Interviewer: The target is ribosome-binding factor A from Spirochaetota: MPELRLKKVETLLQQEISIMINTNKVKDPRVSTLISVFRAEVSKDLNYAKIYVSGMVEEEQIEKSVHALNHAAGFIQAMLRKRLRIKKIPRLSFFQDRSIEEGFIINKKIEGLIS

The starting minibinder is: DEDEEETEKLFEEFEELLEELAKVTSLDAASELYAELDDIAMKIIKVLKRRFKKAKKSKNAKKKIKKILKEYKKLKMLKFLQNLIFTAIYLANQ

The predicted pose of the binder on its target:
């Protein structure tokens, strides 16, 4: 089933990329080792993956880490190719998970209306 | 309501499996638990999105949205812990 294959790839990407980050394999001081992959979305053709990161650090540090991870995307893809025995490793784009930030903005508007 | 109860049950299941992951020493067993935890996380996200859509239309939208955001923050923290625990198991097996 294509859905099961995509899910397996998404899980592997979450595991392997989080390990690389937490064990400092990305060798860039802008990448905090206190972040990890929250969710991965892989395209149906396996050509692209969106990697959403979050962590226990300030938003500024997450943003710096995301920029650095995108600069390292080719390196990370190559490392995944060596570690994983799957035919196709998608091209990676990294994002800060903003679902919480969007909701936080809405919550602040509601609080303002009460005051 | 049913979606709030489902959310609570899914978080309990996630936390129980996370505790089990923390006890595992085998990388194969850890990989299986990791995948199960991801399945539950996806279910939580789906229920939270459904609740968010309903909450936007309700009388108590502010309270409901605030609760949903707190639950999503909790999931974010639990997923981070999942990754740290898995990394620790990975390192122990090197």
């Amino acid at each position: 089933m294509p859905e099961l294959r995509l899910k397996k790839v998404e899980t592997l990407l979450q595991q392997e990329i989080s390990i690389m980050i937490n064990t400092n394999k990305v060798k860039d001081p802008r990448v905090s080792t206190l972040i990890s992959v929250f969710r991965a979305e892989v395209s149906k053709d396996l050509n692209y993956a969106k990697i959403y990161v979050s962590g226990m650090v300030e938003e500024e540090q997450i943003e710096k880490s995301v920029h650095a991870l995108n600069h390292a995307a080719g390196f990370i893809q190559a490392m995944l190719r060596k570690r994983l025995r799957i035919k196709k490793i998608p091209r990676l784009s990294f994002f800060q998970d903003r679902s919480i930030e969007e909701g936080f903005i809405i919550n602040k508007k509601i609080e303002g209306l009460i005051s | 309501d049913e979606d709030e109860e489902e959310t609570e049950k899914l978080f309990e299941e996630f936390e129980e499996l996370l505790e089990e992951l923390a006890k595992v020493t085998s990388l194969d067993a850890a990989s299986e638990l990791y995948a199960e935890l991801d399945d539950i996380a996806m279910k939580i996200i789906k229920v939270l999105k459904r609740r968010f859509k309903k909450a936007k239309k309700s009388k108590n939208a502010k309270k409901k949205i605030k609760k949903i955001l707190k639950e999503y923050k909790k999931l974010k923290m639990l997923k981070f812990l999942q990754n740290l625990i898995f990394t620790a198991i990975y390192l122990a097996n090197q």

Designer: All structures and binding changes here are computed predictions, not measurements.

Interviewer: The first round swaps binder K to L at position 66 and F to M at 86. K66 has no lasting contact; F86 rests against target Q15 and I19. How does the interaction change?

Designer: It is predicted to be unaltered, so the starting design remains the template, our best so far. L66 stays out of contact and M86 keeps only Q15, so touching I19 from here seems dispensable.

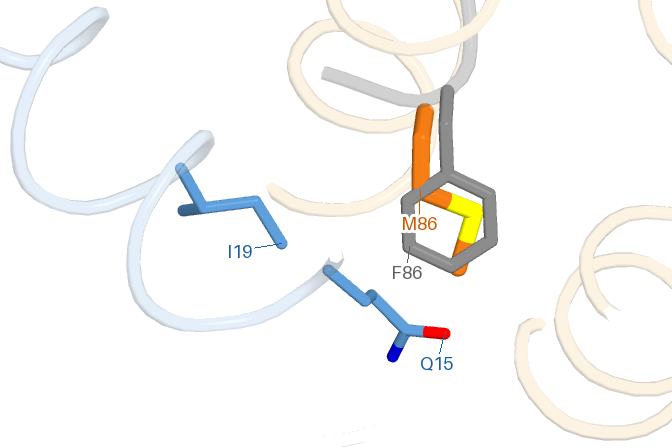
F to M at 86 near target Q15 and I19, with the old side chain gray, the new orange and target residues blue. Dashes in these pictures mark polar contacts in a single prediction; the text goes by what most predictions agree on, which may be fewer bonds.

Interviewer: Next, K to S at 73, which makes no contact, and N to D at 83, which hydrogen-bonds to target S36 and the V37 backbone. Does binding improve?

Designer: No, predicted binding declines. D83 bonds to target S18 and V37 but loses S36. Aspartate lacks asparagine's hydrogen-donating amide, which may matter here.

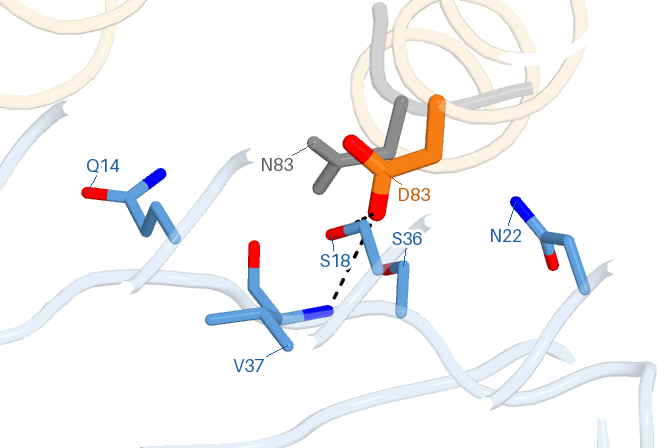
N to D at 83, with target S18, S36 and V37.

Interviewer: What do you expect from Y to L at 34 and L to Y at 69? Y34 lies across target T11, Q14 and Q15; L69 has no stable contact.

Designer: Probably much weaker binding. Y69 reaches target F104, but L34 keeps only Q15. Leucine likely cannot cover the stretch of helix that the flat ring does.

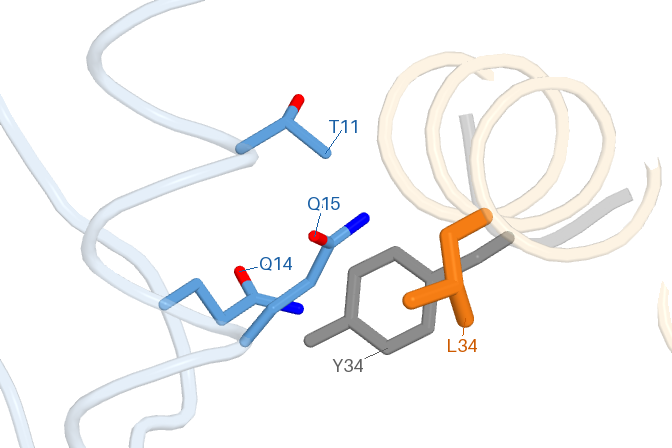
Y to L at 34, with target T11, Q14 and Q15.

Interviewer: Any penalty from Y to Q at 34, on that same patch, with L to H at 75, which touches target F38?

Designer: Yes, a large predicted penalty. Q34 only grazes target Q15, H75 loses contact, and binder I45 and Y72 also leave F38. Both swaps plausibly sacrifice useful packing.

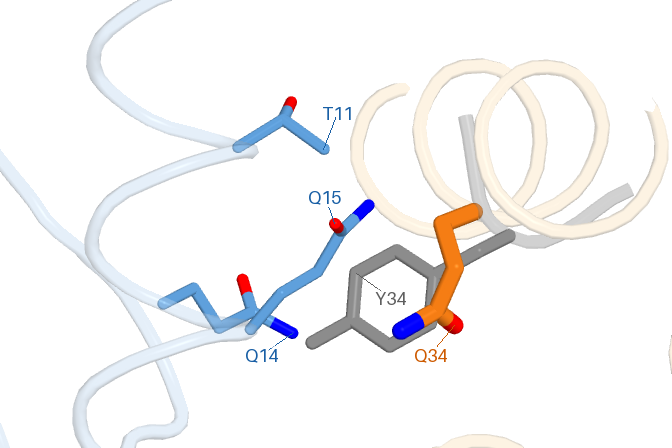
Y to Q at 34, with target T11, Q14 and Q15.

Interviewer: Summarise D to R at 38 and K to M at 79. D38 hydrogen-bonds to target Q14, and K79 leans on target F38.

Designer: Unaltered predicted binding. R38 keeps Q14, bonds to target T11 and forms a salt bridge with target E10, while M79 stays on F38. Binder I45 and L75 leave F38, perhaps offsetting those gains.

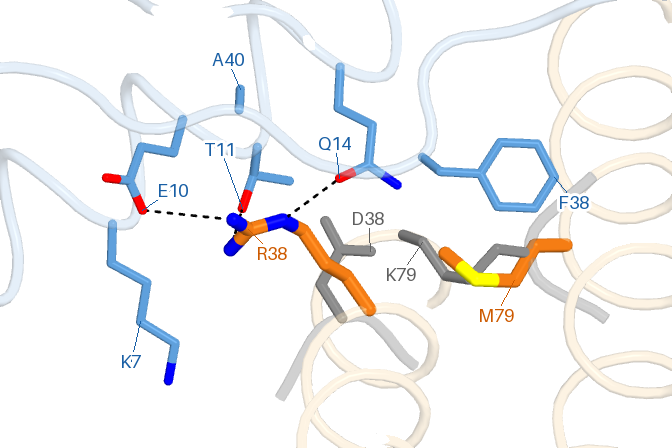
D to R at 38 and K to M at 79, with target E10, T11, Q14 and F38.

Interviewer: K to R at 62 and L to M at 75: K62 brushes target I114, and L75 meets target F38. Is binding favoured or disfavoured?

Designer: Neither, in the model. R62 settles against I114 and M75 keeps F38. Both swaps largely preserve the chemistry, which may explain it.

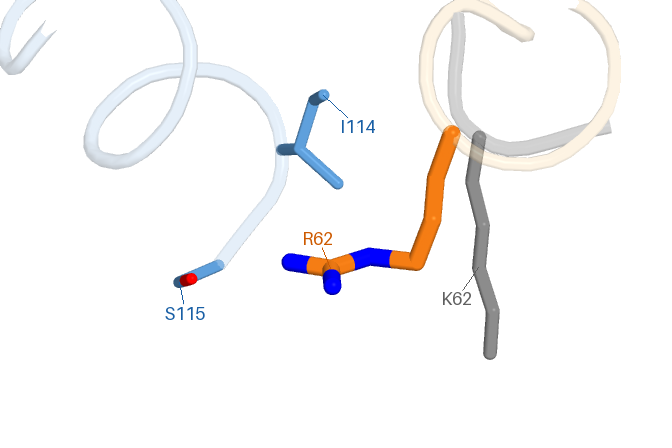
K to R at 62 near target I114, with the old binder laid onto the new pose.

Interviewer: Now S to D at 31 and F to Y at 52. S31 skims target Q15, and F52 has no lasting contact. What happens to the interaction?

Designer: It is predicted to be enhanced, and this becomes the template. D31 hydrogen-bonds to Q15, and Y52 to the target's G103 backbone. Either added polar group could be responsible.

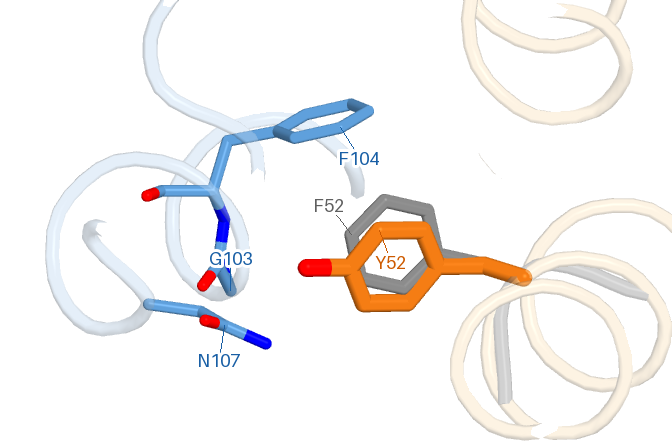
F to Y at 52 near target G103 and F104, with the old binder laid onto the new pose.

Interviewer: Then Y to M at 52, the residue bonded to G103, and L to F at 69, which now touches target E101 and F104. Does that beat the template?

Designer: Yes, predicted binding improves, and both swaps carry forward. M52 drops the bond and only grazes target I100, but F69 covers I100, E101 and F104. The larger ring probably suits this partly hydrophobic surface, though new backbone bonds from binder Y72 and K79 could contribute.

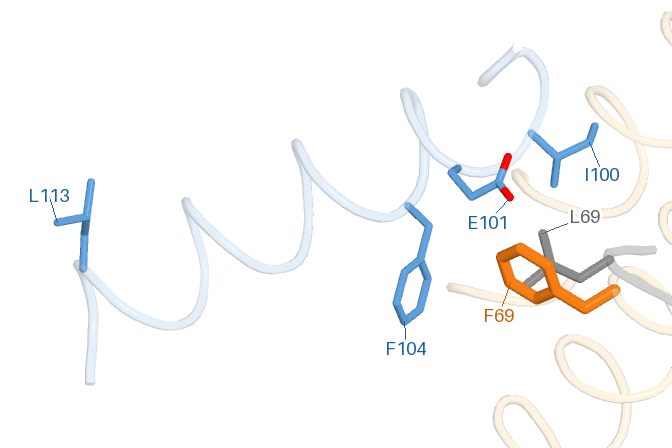
L to F at 69, with target I100, E101 and F104.

Interviewer: What would Y to S at 34 and D to E at 39 do? Y34 spans target T11, Q14 and Q15; D39 forms a salt bridge with target K7.

Designer: Probably weaken binding greatly. S34 hydrogen-bonds to Q15 but loses the ring's packing, and E39 hardly reaches K7. Keeping the charge doesn't guarantee keeping the salt bridge.

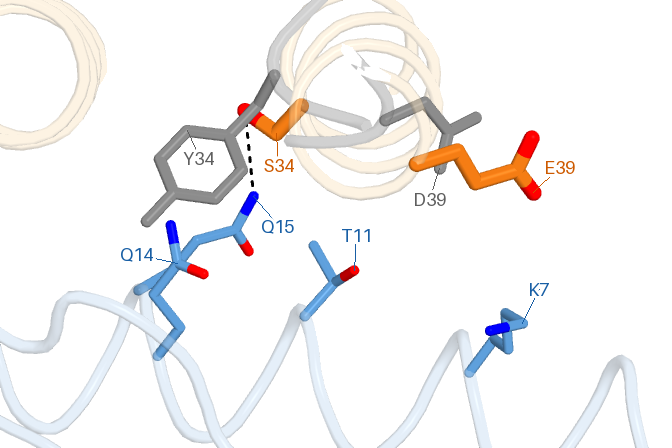
Y to S at 34 and D to E at 39, with target K7, T11, Q14 and Q15.

Interviewer: Any cost to K to M at 56 and L to S at 91? They touch target F104 and T23, respectively.

Designer: None predicted, and no bonus either. M56 adds target N107 and K108, while S91 lets go of T23. The changes may cancel, or both may matter little.

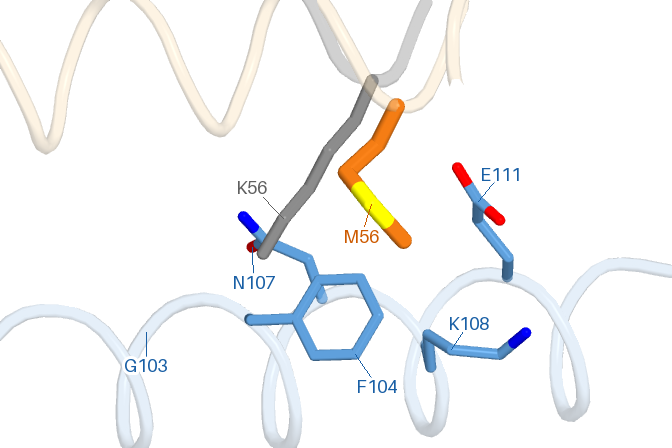
K to M at 56, with target F104, N107 and K108.

Interviewer: Sum up Y to W at 34 and F to R at 69. Y34 covers target T11, Q14 and Q15; F69 covers target I100, E101 and F104.

Designer: Reduced predicted binding. W34 loses Q14, and nearby binder D38 and D39 lose their bonds to target Q14 and K7. R69 keeps only E101. Tryptophan may be too bulky, and arginine probably suits the hydrophobic neighbours poorly.

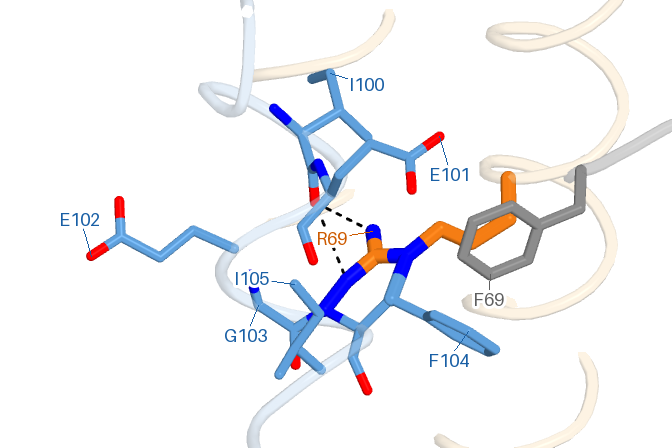
F to R at 69, with target I100, E101 and F104.

Interviewer: K to N at 49, which touches target S99, and N to Q at 83, which bonds to target S18, S36 and the V37 backbone: favourable or not?

Designer: The model disfavours it. N49 bonds to the S99 backbone, but Q83 loses its hydrogen bonds. The same amide on a longer side chain apparently sits out of position.

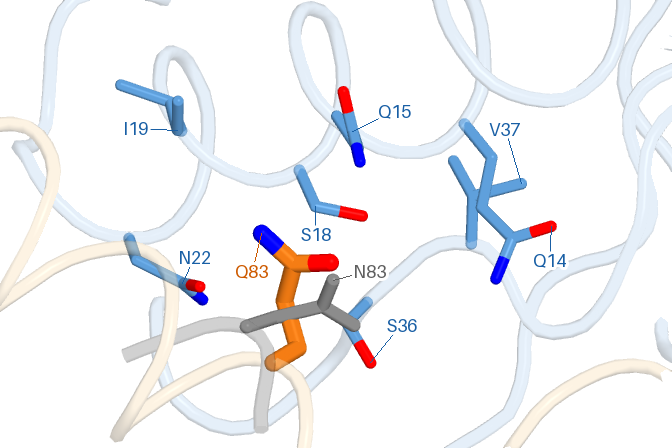
N to Q at 83, with target S18, S36 and V37.

Interviewer: How do A to N at 41 and K to I at 56 alter the interaction? A41 has no regular contact; K56 rests on target F104.

Designer: The predicted interaction is enhanced, giving a new template. N41 hydrogen-bonds to the target's F38 backbone, and binder D38 gains a salt bridge with target K7. I56 only skims target G103, I106 and I110, so N41 is the likelier contributor, though neither swap is tested alone.

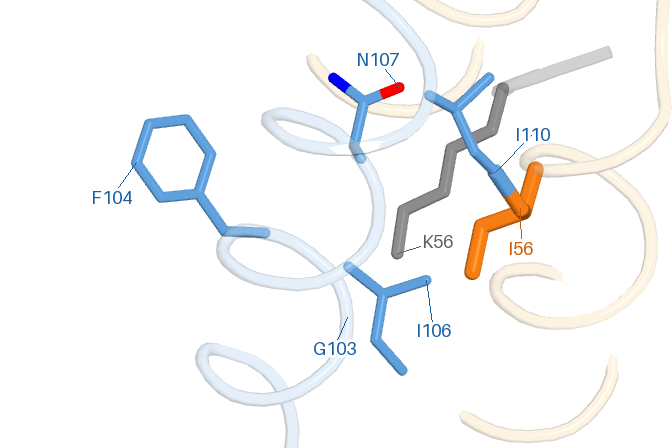
K to I at 56, with target G103, I106 and I110.

Interviewer: Is binding better with M to A at 52 and N to H at 83? M52 now touches target G103; N83 bonds to target S18, S36 and V37.

Designer: No, predicted binding declines sharply. A52 touches target F104. H83 contacts more residues and bonds to the S18 backbone, but loses the S36 and V37 bonds. Its ring probably cannot reproduce asparagine's geometry.

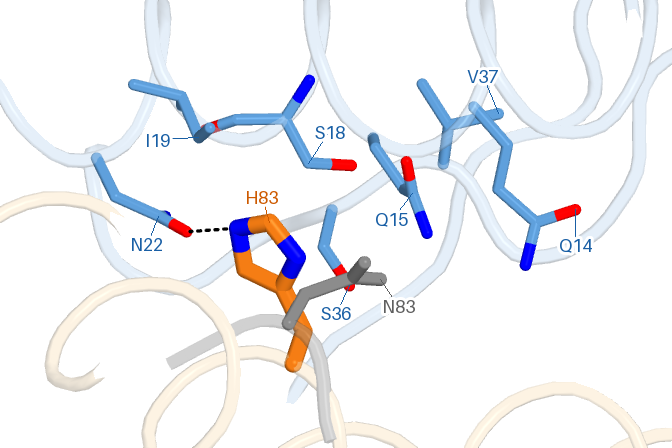
N to H at 83, with target S18, I19, N22, S36 and V37.

Interviewer: What do you expect from Y to L at 34, on target T11, Q14 and Q15, with I to N at 45, on target F38?

Designer: Probably much weaker binding. L34 again keeps only Q15, and N45 trades F38 for a hydrogen bond to target S99. A large drop with different partner swaps points toward the missing tyrosine.

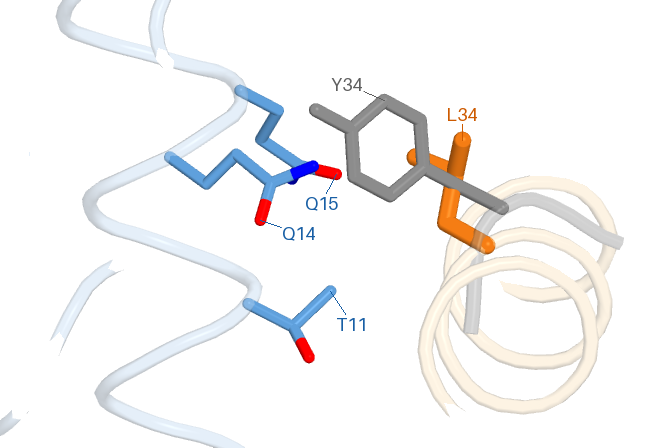
Y to L at 34, with target T11, Q14 and Q15.

Interviewer: Any penalty from N to W at 41 and Y to E at 90? N41 bonds to the target's F38 backbone; Y90 touches target I19 and bonds to target R83.

Designer: Yes, a predicted penalty. W41 touches F38 without the bond. E90 forms a salt bridge with R83 but sits near target E16, so like charges may repel.

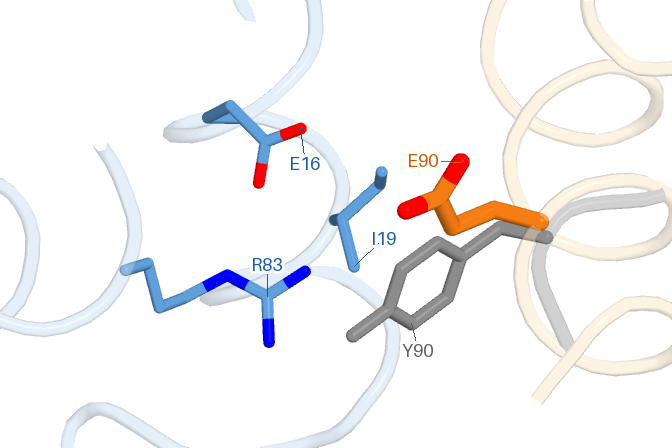
Y to E at 90, with target E16, I19 and R83.

Interviewer: Summarise Y to M at 72 and F to Y at 80. Y72 touches target F38 and I100 and bonds to D97, S99 and E101; F80 covers target L34, I35, S36 and M56.

Designer: Unaltered predicted binding. M72 keeps F38 and I100 without the bonds. Y80 keeps L34 and S36 and bonds to the target's T33 backbone. Packing may matter more than hydrogen bonding at 72.

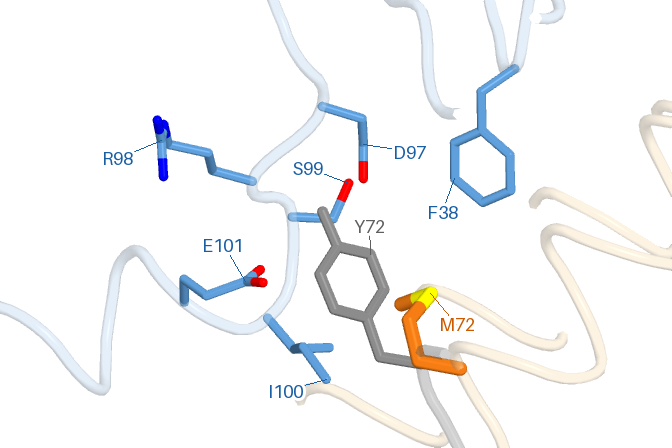
Y to M at 72, with target F38, D97, S99, I100 and E101.

Interviewer: Do D to S at 38 and K to T at 76 favour binding? D38 engages target K7, T11 and Q14; K76 touches target F38 and S54 and pairs with E101.

Designer: They are predicted neither to help nor to hurt. S38 only brushes Q14, while T76 keeps F38 and S54. Both salt bridges seem expendable.

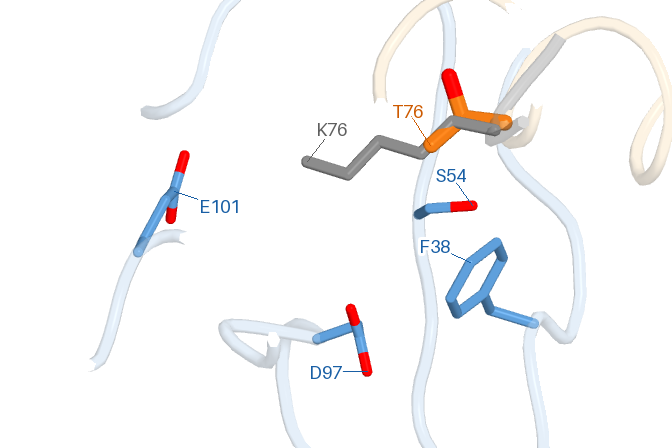
K to T at 76, with target F38, S54 and E101.

Interviewer: How do D to T at 31 and A to T at 61 affect the interaction? D31 pairs with target K8 and bonds to Q15; A61 makes no contact.

Designer: The model leaves it unaltered. T31 only grazes Q15, and T61 stays clear. The contacts don't explain why losing D31's bonds costs nothing evident.

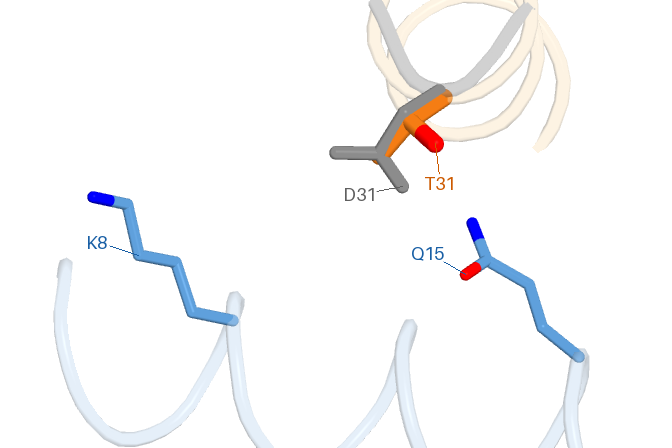
D to T at 31, with target K8 and Q15.

Interviewer: Which design comes out best?

Designer: The template carrying D31, N41, M52, I56 and F69, with a confidently modelled interface and far better predicted binding than the start: DEDEEETEKLFEEFEELLEELAKVTSLDAADELYAELDDINMKIIKVLKRRMKKAIKSKNAKKKIKKIFKEYKKLKMLKFLQNLIFTAIYLANQ

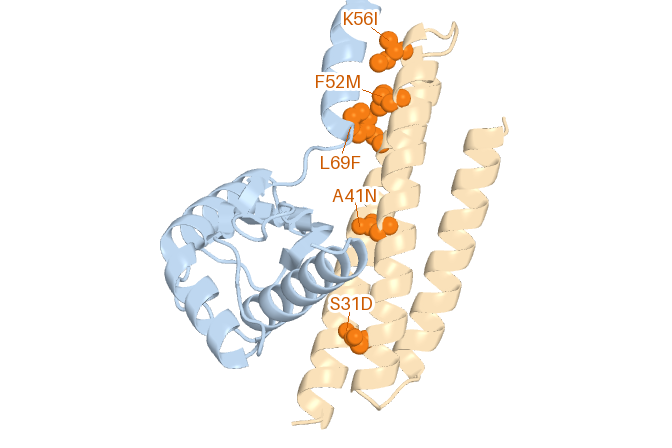
The final complex, target pale blue and binder pale orange, with side chains that differ from the start as orange spheres.

Interviewer: What does this target want from a binder?

Designer: The predictions favour tyrosine at binder 34, across target T11, Q14 and Q15, and asparagine at 83, bonding to target S18, S36 and V37. Every variant replacing either fares worse, though always alongside another swap. They also favour phenylalanine at 69 against target I100 and F104, asparagine at 41 for the target's F38 backbone, and hydrophobic packing around that F38 from binder 45, 72 and 75.

They argue against shrinking or enlarging 34, polar swaps at 45, 69 or 75, and an acid at 90 beside target E16. Salt bridges from binder 31, 38 and 76 look optional, and extra contacts alone don't ensure better predicted binding.